Student: The target is CysO-cysteine peptidase: MIYIYKLQYEKILKQARNEFPNECCGYLGGLDSGKDIFIKKIYSLTNTDHSSDHFSMDPAEQFRAVKLMRSEKFNMIGNYHSHPYSPSRPSEEDKRLAFDDKILYGILSLEKEKPVFNLFKIDKNKNVEKLEYKIV

The starting nanobody is: QVQLVESGGGLVRTGGSLRLSCAASGSVVYIYEAKWYRQAPGLQREWIATISGDDTVTYASSVEGRFTGSRENEETVYLYLNNLEPEDTAVYYCEVYALIQRRSYWGQGTQVTVSS

Here is the predicted structure of the unmutated complex.
């Protein structure tokens, strides 16, 4: 089962709304026990593309975020980005950029008034699996 | 621009040991995953070890128990070669997936020669 701390989910939502109409992005850090996955901390990153349908994470921020994650004894569980105008599902570019079938890909859609957040796995053949999760 | 530099190869006797290094340099770089390969003369390149993003290491059966992979830091990984045999003679390569650049890089290789 996948769990995300409520305060961390709320940070993603706040970031996505603040960055609207551009995509926001970041990393998901936490612990994978094999049976359960805990998303304990998000690491907000600057989208240097300044775009509503593309994102590139700032390189210096990425390096600092992964170093901090390791010092806190967290694994990189995944990354996330927002879709200001499209649904919460991977685009063809999202699938192409997927780099590890064990990483979770989070997408927060602001397309509709009520936000939709989904978590996905993308395998080596670019097949997408939507995962269940709980906010705790 | 990211550059990978492999080192640590050389000439050793049967039963000897070497430590291979794969170091990334250039602008900001983070090795997410590193794979070690080798290629003996006249043979196809053979996968031998993977150091995954969570630092889990997996090995090909031909080297398991004799070779050990590890991460030194964000820019450097090692492959320890123990109990070397003449059949281990090859050019050893690393391939890394660089998280920030979102692509893979290869080194130029380092020669390991094991004499009888």
């Amino acid at each position: 089962m996948i769990y995300i701390y409520k305060l961390q989910y709320e940070k993603i939502l706040k970031q996505a709304r603040n960055e609207f109409p551009n995509e926001c992005c970041g990393y998901l850090g936490g612990l994978d026990s094999g049976k359960d996955i805990f998303i304990k901390k998000i690491y907000s990153l600057t989208n240097t593309d300044h775009s509503s349908d593309h994102f590139s994470m700032d390189p210096a921020e990425q390096f600092r975020a992964v170093k901090l994650m390791r010092s806190e004894k967290f694994n990189m569980i995944g990354n996330y980005h927002s879709h200001p105008y499209s649904p919460s599902r991977p685009s063809e570019e999202d699938k192409r950029l997927a780099f590890d079938d064990k990483i979770l890909y989070g997408i927060l859609s602001l397309e509709k008034e009520k936000p939709v957040f989904n978590l996905f796995k993308i395998d080596k053949n670019k097949n997408v699996e939507k995962l269940e999760y709980k906010i705790v | 621009q990211v550059q990978l530099v492999e080192s640590g190869g050389g000439l050793v006797r049967t039963g000897g040991s070497l430590r291979l290094s794969c170091a990334a340099s250039g602008s900001v770089v983070y090795i997410y995953e590193a794979k070690w390969y080798r290629q003996a003369p006249g043979l196809q390149r053979e996968w031998i070890a993977t150091i995954s993003g969570d630092d889990t290491v997996t090995y090909a059966s031909s080297v398991e128990g004799r070779f050990t992979g590890s991460r030194e830091n964000e820019e450097t990984v090692y492959l320890y070669l123990n109990n070397l045999e003449p059949e281990d003679t090859a050019v050893y390569y690393c391939e890394v997936y660089a998280l920030i650049q979102r692509r893979s890089y290869w080194g130029q290789g380092t020669q390991v020669t094991v004499s009888s």

Tutor: Every structure and outcome here is computed, and none comes from measurement.

Student: Binder V28, numbered sequentially along the chain, rests on target F63. Does V28->Y weaken or strengthen the predicted grip?

Tutor: It weakens it greatly, leaving no reliable pose. The larger ring may be hard to accommodate in this design.

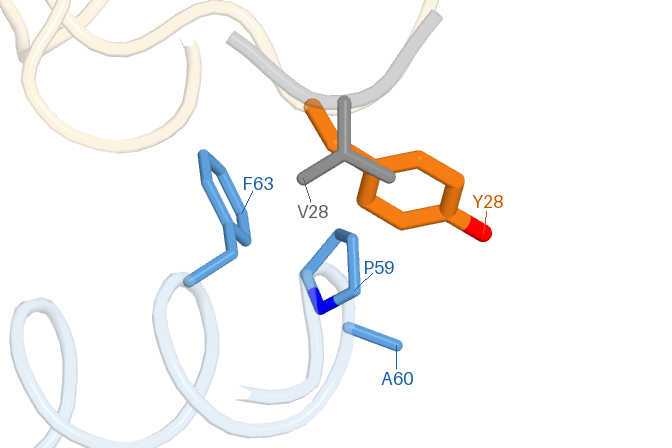
V28->Y overlaid on the earlier pose near target P59, A60 and F63, with old side chains gray, new ones orange and target residues blue. The close-ups each come from a single predicted structure, whose polar contacts are dashed; the text follows the consensus of the predictions, so the two can differ.

Student: In CDR3, L99 touches target M76 and F99, and I100 touches target P59, Q62 and F63. Judge L99->R + I100->L: does predicted binding drop?

Tutor: Yes, sharply, and the pose becomes uncertain. Putting a charge against hydrophobic residues could be costly, though either substitution may be responsible.

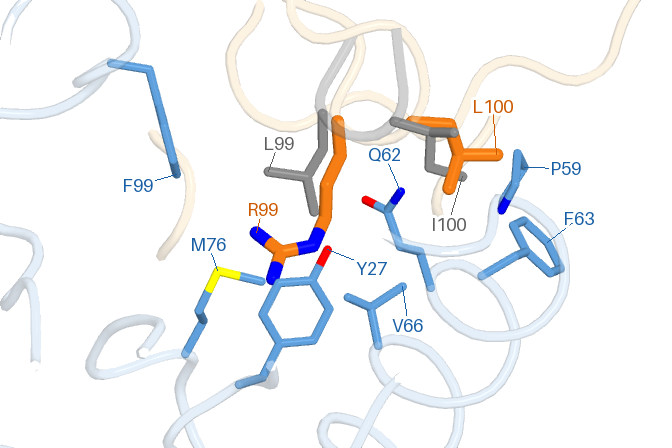
L99->R + I100->L overlaid on the earlier pose near target F63, M76 and F99.

Student: CDR1's Y32 touches target F99 and hydrogen-bonds to target D100, while S52 has no steady partner. Say whether Y32->F + S52->R raises predicted binding.

Tutor: It does, and this becomes the incumbent. F32 meets target M76, K102 and I103, while R52 finds no steady partner. Binder V28 adds target P59 and A60, and binder E33 forms a salt bridge with target K102. Losing the hydroxyl may let the ring settle into greasier surroundings, but neither substitution is isolated.

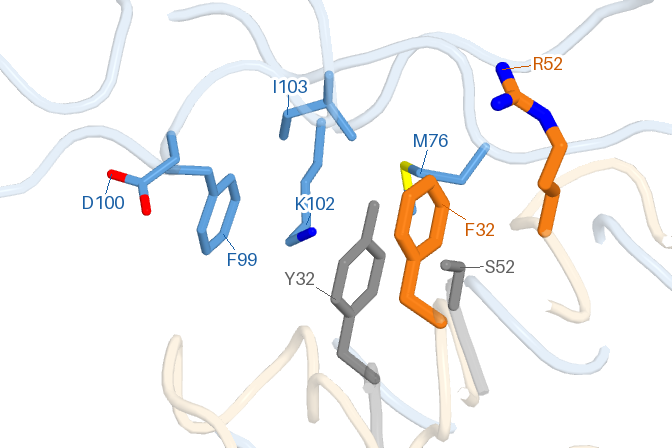
Y32->F + S52->R with target M76, F99, D100, K102 and I103.

Student: CDR3's Y97 now lies against target K102. Does Y97->F weaken or strengthen the modelled grip?

Tutor: It weakens it. F97 touches target F99 instead, and binder V28, F32 and L99 lose target A60, K102 and I103 respectively. The hydroxyl may help position the loops in this design.

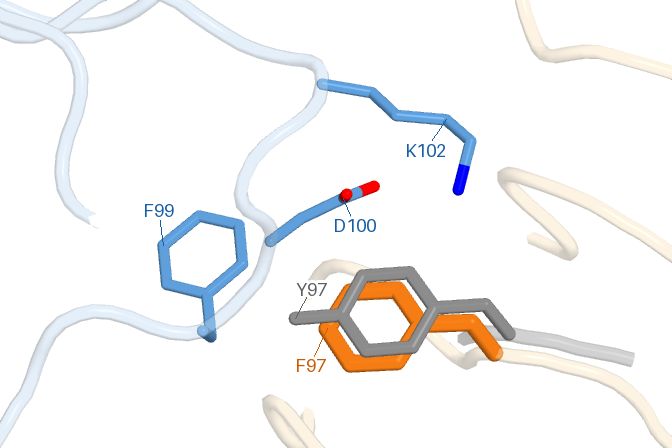
Y97->F with target F99, D100 and K102.

Student: Binder D55 forms a salt bridge with target R70, and binder R102 leans on target F99. Judge D55->S + R102->S: does predicted binding drop?

Tutor: Yes, steeply, with no dependable pose. Short serines probably replace neither the charge pairing nor the long side chain against the ring.

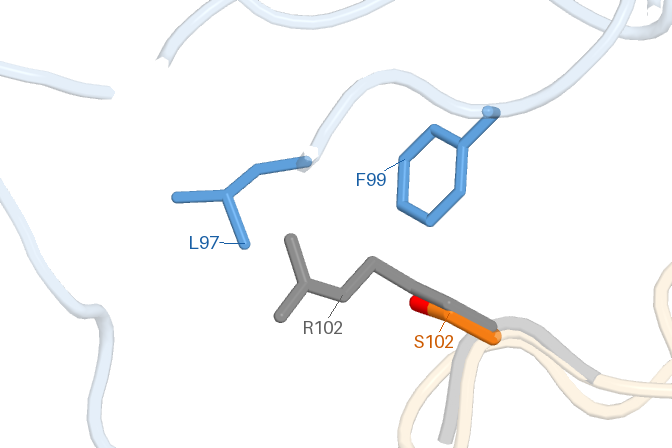
R102->S overlaid on the earlier pose near target L97 and F99.

Student: Binder I100 covers target P59, Q62 and F63, and binder R102 touches target F99. Say whether I100->E + R102->V raises predicted binding.

Tutor: It doesn't; it lowers it greatly, and no clear pose emerges. Glutamate may suit that largely nonpolar patch poorly, and valine lacks arginine's reach.

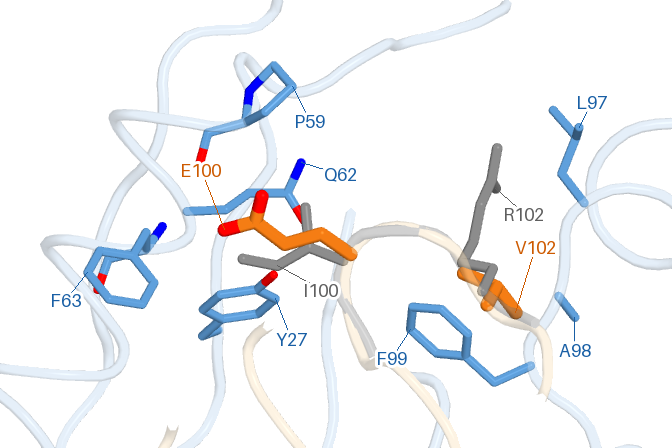
I100->E + R102->V overlaid on the earlier pose near target P59, F63 and F99.

Student: CDR1's Y30 lies on target V66 and R70, and E33 pairs with target K102. Does Y30->W + E33->Y weaken or strengthen the predicted grip?

Tutor: It weakens it severely, leaving the pose unresolved. Added bulk or the lost charge pair could explain that.

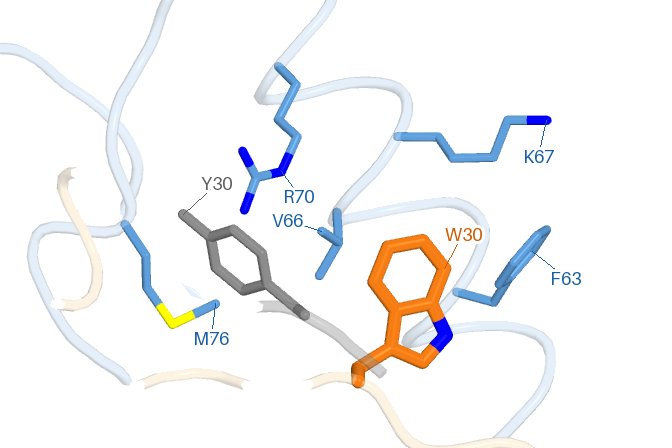
Y30->W overlaid on the earlier pose near target F63, V66 and R70.

Student: Binder V28 now touches target P59, A60 and F63. Judge V28->Y on this incumbent: does predicted binding drop?

Tutor: No, it holds about steady, and the incumbent stays. Y28 keeps those partners, while binder E74 and E75 lose target F63 and binder L99 loses target I103. Tolerance for this ring apparently depends on the rest of the binder.

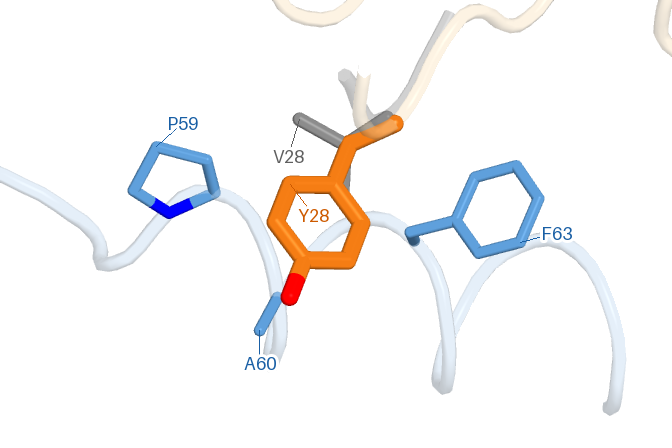
V28->Y with target P59, A60 and F63.

Student: Binder R102 rests on target F99. Say whether R102->M alone raises predicted binding.

Tutor: It doesn't; it lowers it drastically, with no trustworthy pose. Methionine is long too, so arginine's charged, flat tip probably matters, perhaps by stacking on the ring.

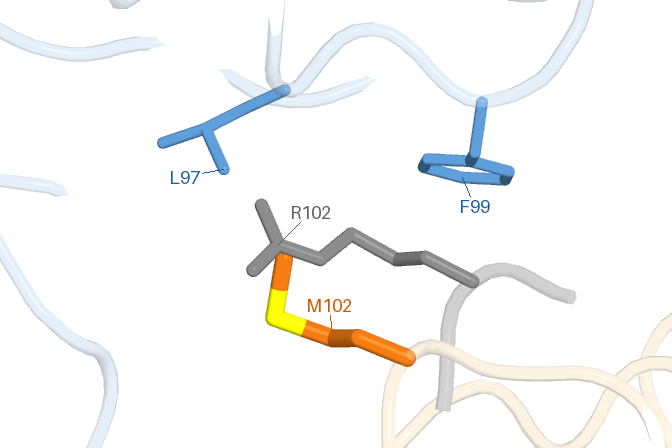
R102->M with target L97 and F99.

Student: Binder V28 contacts target P59, A60 and F63, while CDR2's D54 only grazes target N75. Does V28->Y + D54->N weaken or strengthen the predicted grip?

Tutor: It strengthens it, giving a new incumbent. Y28 keeps the same partners, and N54 touches target D32 and hydrogen-bonds to its backbone. Binder E74 loses target F63 and R70. Since V28->Y alone is neutral, the amide probably helps, perhaps by approaching an acid that aspartate would repel.

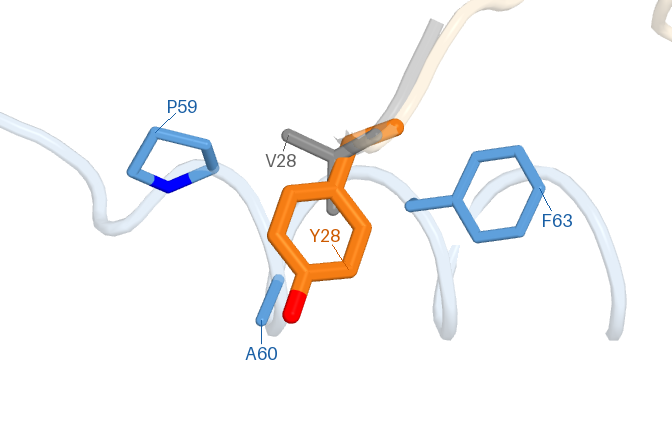
V28->Y with target P59, A60 and F63.

Student: Binder Y28 covers target P59, A60 and F63, and binder F32 meets target M76, K102 and I103. Judge Y28->F + F32->N: does predicted binding drop?

Tutor: Yes, heavily. F28 keeps its partners, but N32 trades its packing for a hydrogen bond to target D100. Binder N54 and Y97 also lose packing on target D32 and K102 respectively. The missing ring at 32 is the likelier cause, though it isn't isolated.

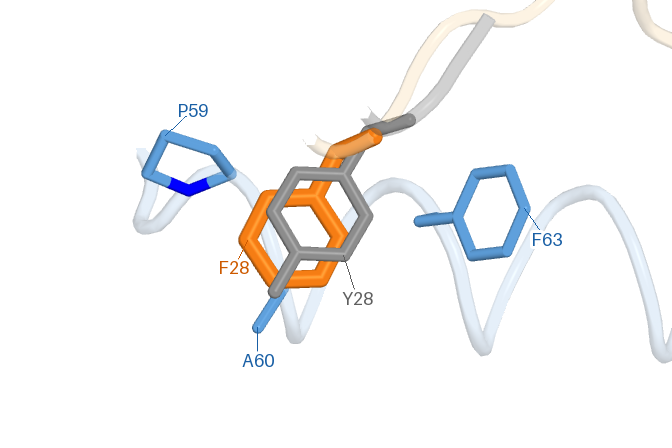
Y28->F with target P59, A60 and F63.

Student: Binder Y28 sits on target P59, A60 and F63, and Y30 on target V66 and R70. Say whether Y28->H + Y30->N raises predicted binding.

Tutor: It doesn't; it lowers it. H28 retains its contacts, but N30 reaches only V66, and binder R71 now presses against the like-charged target R70. Smaller, more polar side chains probably cover this helix less well.

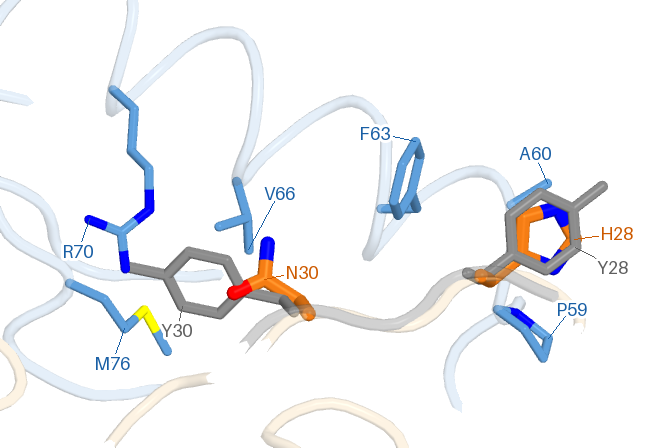
Y28->H + Y30->N with target P59, A60, F63, V66 and R70.

Student: Binder F32 touches target M76, K102 and I103, and binder N54 bonds to target D32's backbone. Does F32->Y + N54->D weaken or strengthen the modelled grip?

Tutor: It weakens it greatly, and no convincing pose remains. Both reversions could contribute, by returning a hydroxyl to a greasy site and an acid to the vicinity of target D32.

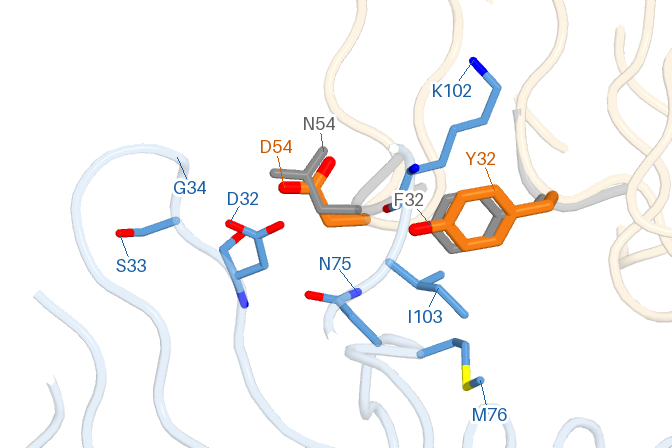
F32->Y + N54->D overlaid on the earlier pose near target D32, M76, K102 and I103.

Student: Binder N54 still has its hydrogen bond to target D32. Judge N54->E: does predicted binding drop?

Tutor: No, it climbs, and this becomes the incumbent. E54 lies against target R70 and N75 and forms a salt bridge with R70. Binder D55 loses its bridge to that arginine, while binder E74 regains one and touches target F63 again. Glutamate's extra carbon probably reaches a partner that aspartate cannot.

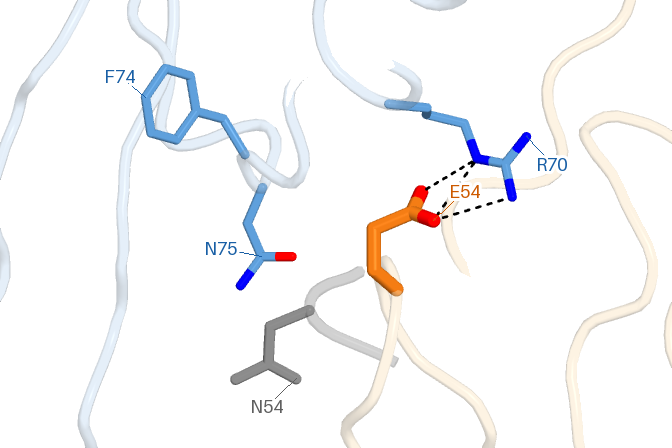
N54->E with target R70, F74 and N75, the old binder overlaid on the new pose.

Student: Binder E33 pairs with target K102, and binder Y97 now touches target F99. Say whether E33->S + Y97->F raises predicted binding.

Tutor: It doesn't; binding is about flat, so the incumbent stays. S33 has no steady partner, F97 keeps target F99, and binder R102 loses it. Binder F32 gains target F99 and D100, binder R52 forms a salt bridge with D100, and binder K35 no longer sits near the like-charged target K102. These shifts may offset the losses.

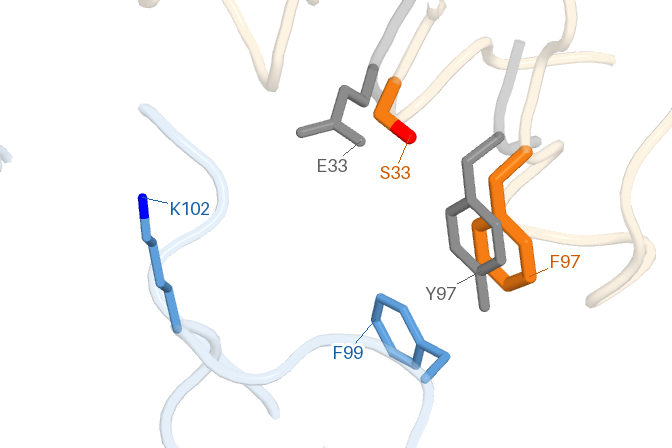
E33->S + Y97->F with target F99 and K102.

Student: Binder Y28 and Y30 still span target P59, A60, F63, V66 and R70. Does Y28->H + Y30->H weaken or strengthen the predicted grip?

Tutor: It weakens it sharply, leaving the pose in doubt. Histidines may supply too little nonpolar surface for this helix.

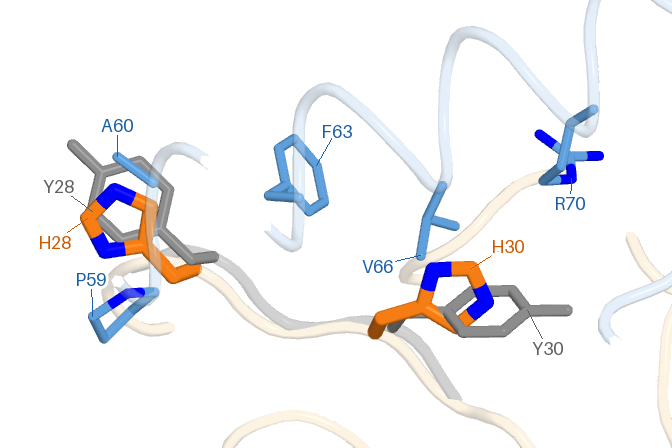
Y28->H + Y30->H overlaid on the earlier pose near target P59, F63, V66 and R70.

Student: Binder I100 touches target P59, Q62 and F63, and binder R102 touches target F99. Judge I100->W + R102->W: does predicted binding drop?

Tutor: Yes, by a wide margin, with no credible pose. Tryptophan may crowd position 100, and it removes the arginine tip that seems important at 102.

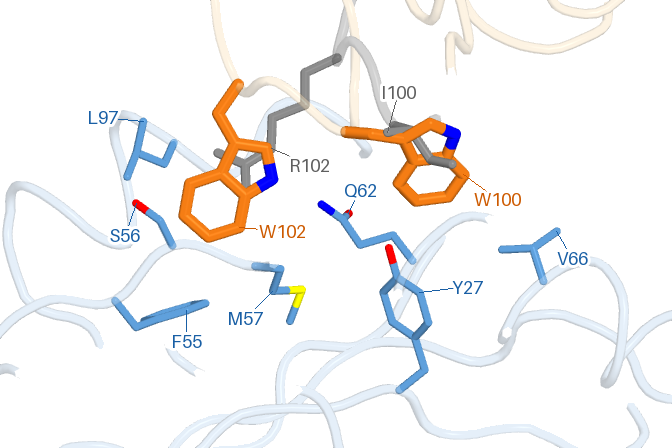
I100->W + R102->W overlaid on the earlier pose near target Q62, V66 and L97.

Student: Which design is best overall?

Tutor: The incumbent from the N54->E step, carrying V28->Y + Y32->F + S52->R + D54->E. It has a confident modelled interface and is predicted to bind far better than the start: QVQLVESGGGLVRTGGSLRLSCAASGSYVYIFEAKWYRQAPGLQREWIATIRGEDTVTYASSVEGRFTGSRENEETVYLYLNNLEPEDTAVYYCEVYALIQRRSYWGQGTQVTVSS

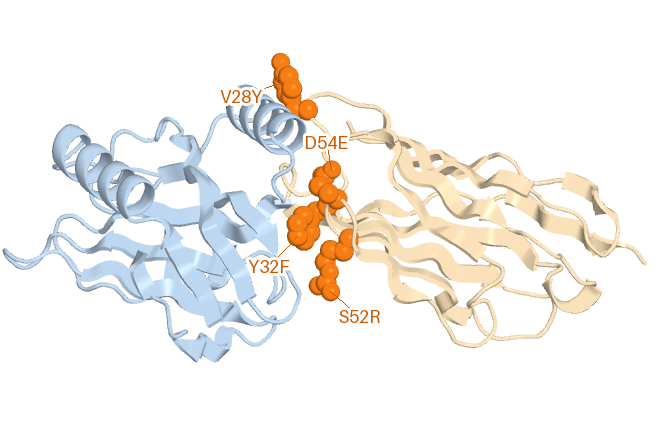
The final complex, with the target pale blue, the binder pale orange and side chains differing from the start as orange spheres.

Student: What does this target want from a binder?

Tutor: The predictions favor nonpolar cover for the target helix from P59 to V66, supplied by binder Y28, Y30 and I100, though valine also serves at 28. They favor hydrophobic F32 and L99 around target M76, with binder L99, Y97 and especially R102 against target F99. Target R70 suits acids with enough reach, such as binder E54 and E74, while binder E33's bridge to target K102 appears replaceable.

They disfavor replacing binder R102, putting charges at 99 or 100, using small polar residues at 30 or 32, and placing tryptophan at 30 or 100. Only the warning about R102 rests on a lone substitution; the others are inferred from pairs.